# Reading a nanobody interface on a DUF7455 domain

The nanobody covers a helical stretch of its target, along with neighbouring strands and loops. The target is a DUF7455 domain-containing protein from an Actinomycetes bacterium. All structures here are modelled, and binding effects are predicted from them rather than measured.

Target: MASTHTPESVTPAAPQLDATDRCDSCGAQAYVRVRVQSGELFFCAHHAAAVRDALQPTALEWHDESDRLRTEHGA

Starting nanobody: QVQLQESGGGLVQPGGSLRLSCAASGLESSFSVMSWYRQAPGKERELVATTITGKDVTQYADSVKGRFTISRDNAKNTVSLQMNSLKPEDTAVYYCNLIDLGYGDTDEYWGQGTQVTVSS

Numbering is sequential along each chain, without an antibody scheme. Substitutions are always in the binder.

At the start, binder F31 rests against target loop residues D24 and S25. CDR2 reaches target V36, L41 and L55, while CDR3 lies along target H46, H47, A50 and V51. Each variant is made from, and compared with, the running best.

## V33F, I52D, L101W

Is V33F/I52D/L101W a gain, a loss or neutral for binding?

Prediction: A large loss. No reliable pose emerges. Binder I52 originally lies against target L55, and L101 against target V51. A charge beside leucine could be costly, as could the added aromatic bulk.

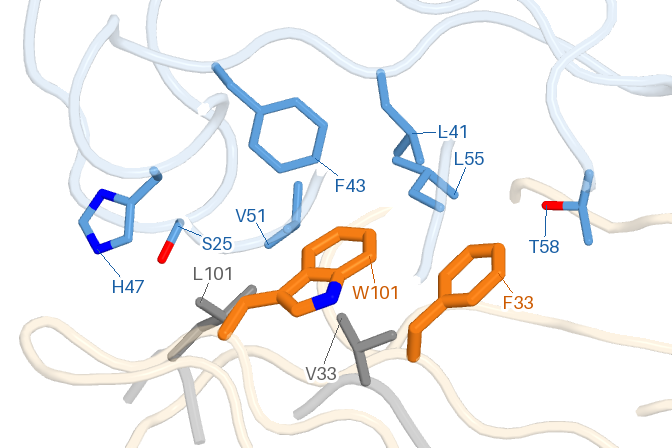
L101W and V33F near target V51 and L55, with old side chains gray, new ones orange and target residues blue. Only one of the repeated predictions is pictured each time, with dashes for its possible hydrogen bonds; the text goes by what most predictions agree on, which may be fewer bonds.

## I52V, V57I, T106S

So if I introduce I52V, V57I and T106S, does binding go down?

Prediction: No, it holds about steady. Binder I57 keeps valine's hydrophobic contacts with target V36 and L41. The smaller V52 and S106 only graze the target, suggesting that close packing there is dispensable.

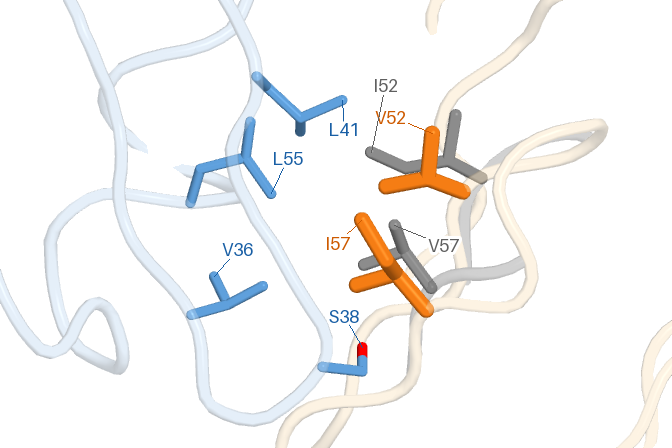
V57I and I52V with target V36, L41 and L55.

## F31W, S35T, D56N

Good or bad for binding: F31W, S35T and D56N?

Prediction: Bad. Binder W31 keeps target D24 but loses S25, so the larger ring may fit less well. Contacts at binder 35 and 56 are unchanged.

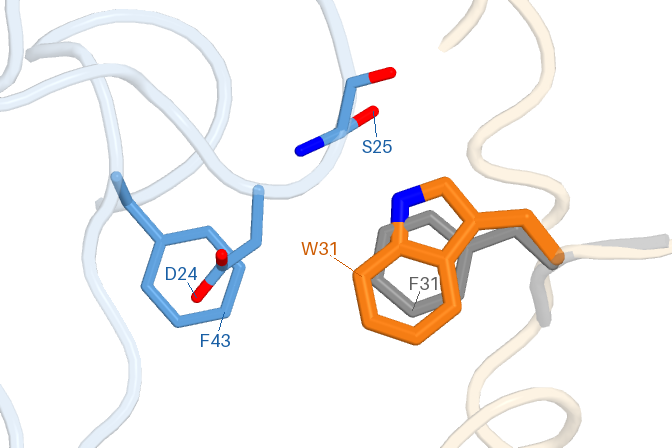
F31W with target D24, S25 and F43.

## S35G, D56K, V57G

Does S35G/D56K/V57G enhance binding?

Prediction: No, it greatly reduces binding. The model cannot place this variant confidently. V57G removes the side chain covering target V36 and L41, though the charge reversal or extra flexibility could also matter.

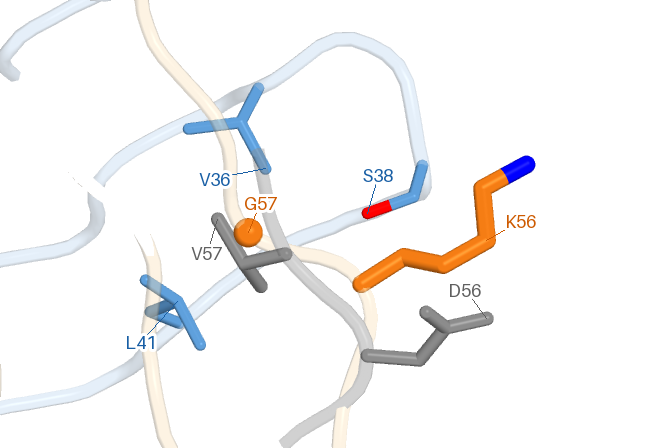
V57G and D56K, laid onto the earlier design's pose, with target V36, S38 and L41.

## S32N, G102F, T106S

How would you label S32N/G102F/T106S: gain, loss or neutral?

Prediction: Gain. Binder 102, previously without steady contact, now hydrogen-bonds through its backbone to target H47. Binder I99 settles against target A50, and L101 trades its hydrogen bond to target S25 for packing. N32 stays off the target, S106 loosens its contact, and D56 loses its backbone bond to target S38.

Replacing flexible glycine may reshape CDR3, but no substitution is isolated. All three carry forward into the new running best.

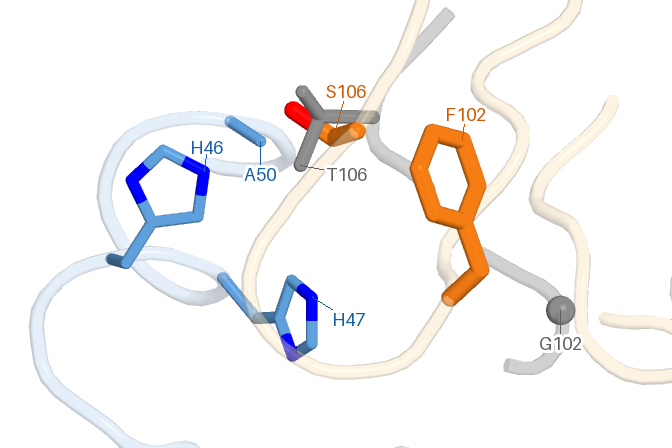
T106S and G102F with target H46, H47 and A50.

## L101Q, G104Q, D105Y

If I introduce L101Q, G104Q and D105Y, does binding fall?

Prediction: Yes, it drops. Binder Q101 adds hydrogen bonds to target S25 and H47, and Q104's backbone bonds to target H46. Yet leucine's contact with target V51 disappears, as does binder F102's bond to target H47. The new polar contacts may not repay those losses.

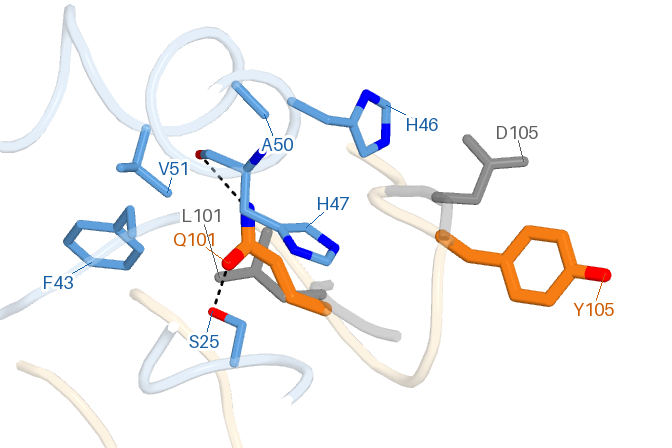
L101Q and D105Y with target S25, H47 and V51.

## T50S, I99L, G104T

Are T50S, I99L and G104T good or bad for binding?

Prediction: Very bad. No dependable pose remains. In the running best, binder T50 hydrogen-bonds to the backbone of target A54, and I99 fits against target A50 and V51. Both replacements remove beta-branching, which may matter, though G104T could equally be responsible.

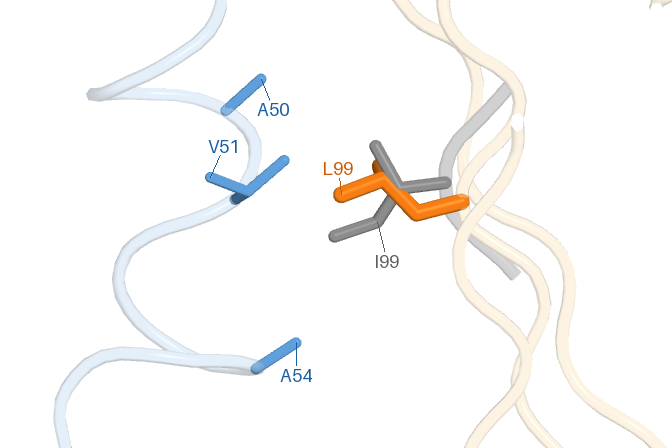
I99L with target A50, V51 and A54.

## I99Y, F102Y, S106R

Does I99Y/F102Y/S106R strengthen binding?

Prediction: No, it weakens binding sharply. The binder's placement is again uncertain. Tyrosine and arginine may crowd the target helix, where binder I99 fits closely and S106 only skims the surface.

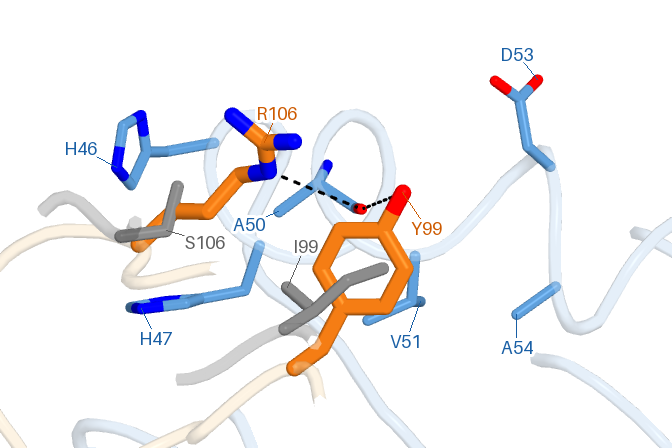
I99Y and S106R with target H46, A50 and V51.

## T58I, D100E, Y103M

Gain, loss or neutral for T58I/D100E/Y103M?

Prediction: Gain. The substituted residues explain little: binder I58 newly brushes target Q37, E100 makes no steady contact, and M103 touches target C26 less than tyrosine does.

The benefit may come from reseating CDR2. Binder V57 regains target L41, while D56 and Q59 recover hydrogen bonds to target S38 and Q37, respectively. This variant becomes the running best.

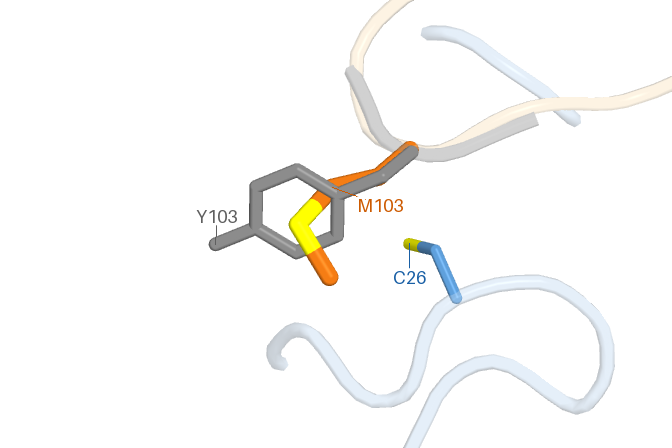
Y103M with target C26.

## V57M, Q59L, G104K

So if I make V57M, Q59L and G104K, does binding go down?

Prediction: Yes, it drops. Binder M57 extends its reach to target G39 and E40, while K104 hardly engages. Leucine cannot reproduce binder Q59's hydrogen bonds to the backbone of target Q37 and T58, and binder D56's bond goes too. Broader packing apparently fails to compensate.

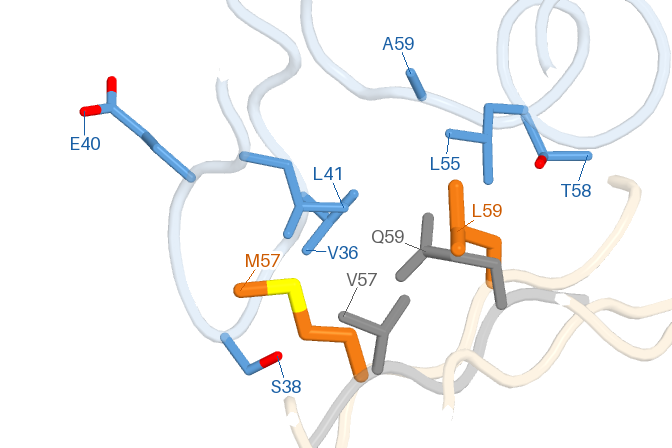
Q59L and V57M with target V36, L41 and T58.

## V57I, G104Y, D105T

Good or bad for binding: V57I, G104Y and D105T?

Prediction: Bad. The substituted positions keep their contacts, including the backbone bond from binder 105 to target H47. Binder Q59 loses its bond to target Q37, a possible indirect cost.

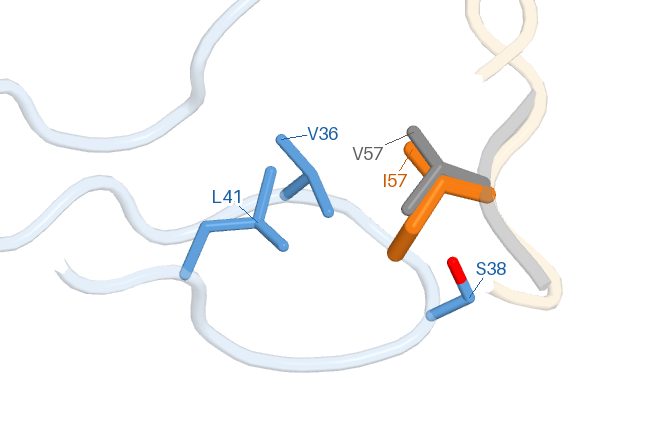
V57I with target V36, S38 and L41.

## V33M, D56H, D105N

Does V33M/D56H/D105N enhance binding?

Prediction: No, it greatly reduces binding. Binder M33 presses against target V51, A54 and L55, where valine makes at most light contact. H56 loses the backbone bond to target S38, while N105 keeps its bond to target H47. These contacts do not explain so large a drop.

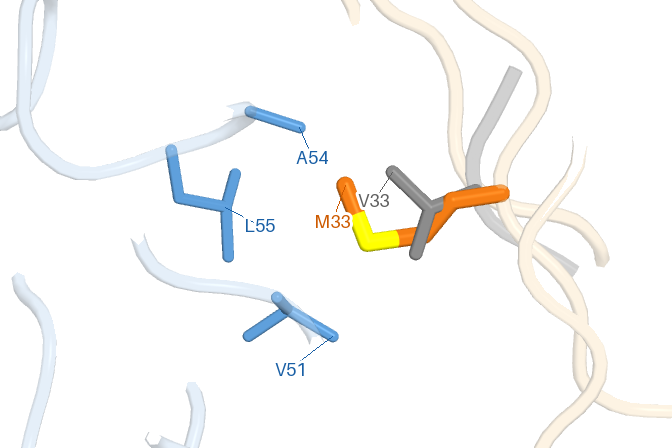
V33M with target V51, A54 and L55.

## F31Y, V57I, F102H

Which label fits F31Y/V57I/F102H: gain, loss or neutral?

Prediction: Loss. Each new residue retains its predecessor's contacts, with binder Y31 still against target D24, S25 and F43. However, binder Q59 lets go of the backbone of target Q37 and T58, again suggesting that this anchor matters.

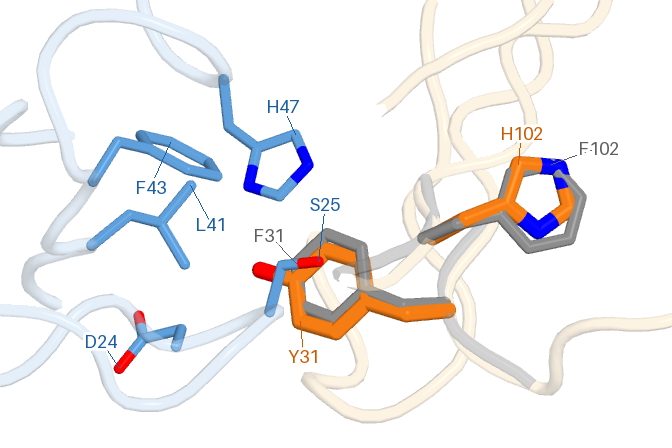
F31Y and F102H with target D24, S25, F43 and H47.

## F31I, D56E, D105E

If I introduce F31I, D56E and D105E, does binding decline?

Prediction: Yes, it drops. Binder I31 scarcely reaches the patch that the flat phenyl ring covers. E56 loses the bond to target S38, and binder I99 slips off target V51. A new bond from binder Y37 to target A54 apparently cannot offset this.

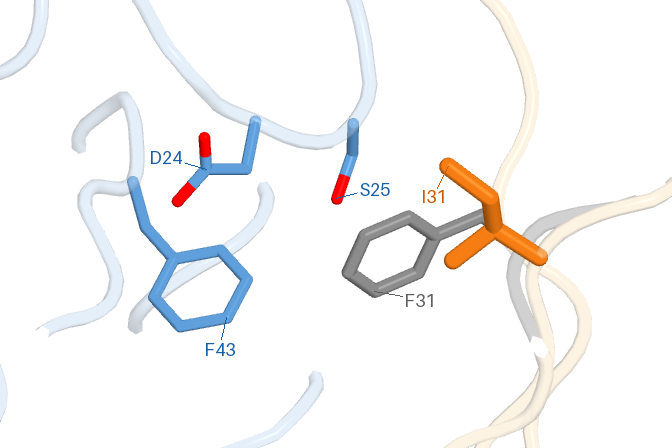
F31I with target D24, S25 and F43.

## S35A, I52Y, M103V

Are S35A, I52Y and M103V good or bad for binding?

Prediction: Neither. Binder Y52 reaches target L41 and F43 in place of L55, while binder F31 loses target D24 and F43. The rings may simply trade territory. Binder A35 and V103 remain marginal contacts.

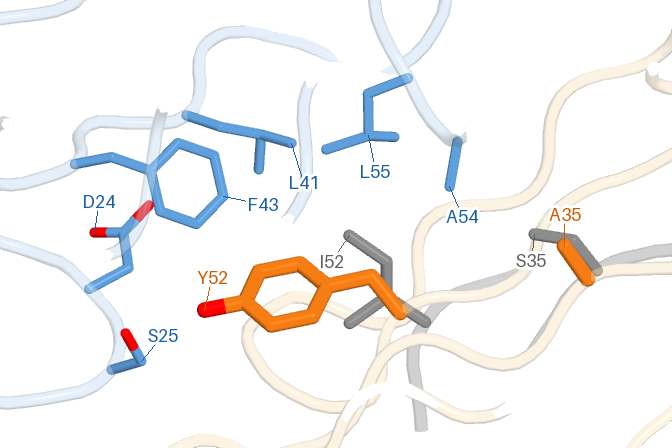
I52Y and S35A with target L41, F43, A54 and L55.

## I52V, G54P, G104H

Does I52V/G54P/G104H enhance binding?

Prediction: Yes, it enhances binding. Contacts do not show why: binder V52 loosens from target L55, P54 has no steady contact, H104 grazes target H46, and D56 loses its bond to target S38. Replacing glycines, especially with proline, may stiffen the loops favorably. All three substitutions are kept.

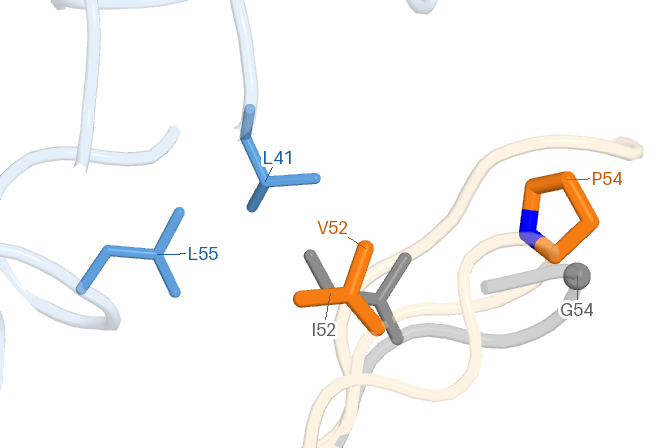
I52V and G54P with target L41 and L55.

## What this target wants

That last variant is the overall best, with a confidently modelled interface and predicted binding far better than at the start. It carries S32N, I52V, G54P, T58I, D100E, G102F, Y103M, G104H and T106S.

Final nanobody: QVQLQESGGGLVQPGGSLRLSCAASGLESSFNVMSWYRQAPGKERELVATTVTPKDVIQYADSVKGRFTISRDNAKNTVSLQMNSLKPEDTAVYYCNLIELFMHDSDEYWGQGTQVTVSS

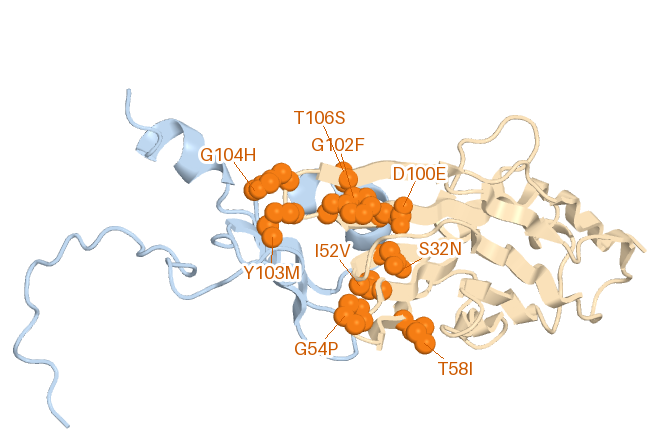
The final complex, with the target pale blue, the binder pale orange and side chains that differ from the start as orange spheres.

Because substitutions come in groups, these preferences are inferences. The predictions favor hydrophobic side chains of the right shape: binder F31 against target D24, S25 and F43, V57 against target V36 and L41, and I99 and L101 around target V51. Binder L47 covers target A54 and P57, and K55 lies along target L41.

They also favor polar side chains that meet the target's backbone: binder Q59 at target Q37 and T58, T50 at target A54, and Y37 at target D53. Binder F102 and D105 hold target H47 through their own backbones, although keeping those bonds does not guarantee a good prediction.

The predictions discourage bulk at binder 33 and 99, charge at 52, glycine at 57, and replacing F31, D56, Q59, L101 or D105. They favor preserving these features while varying nearby loop residues, since extra contacts alone often bring no predicted gain.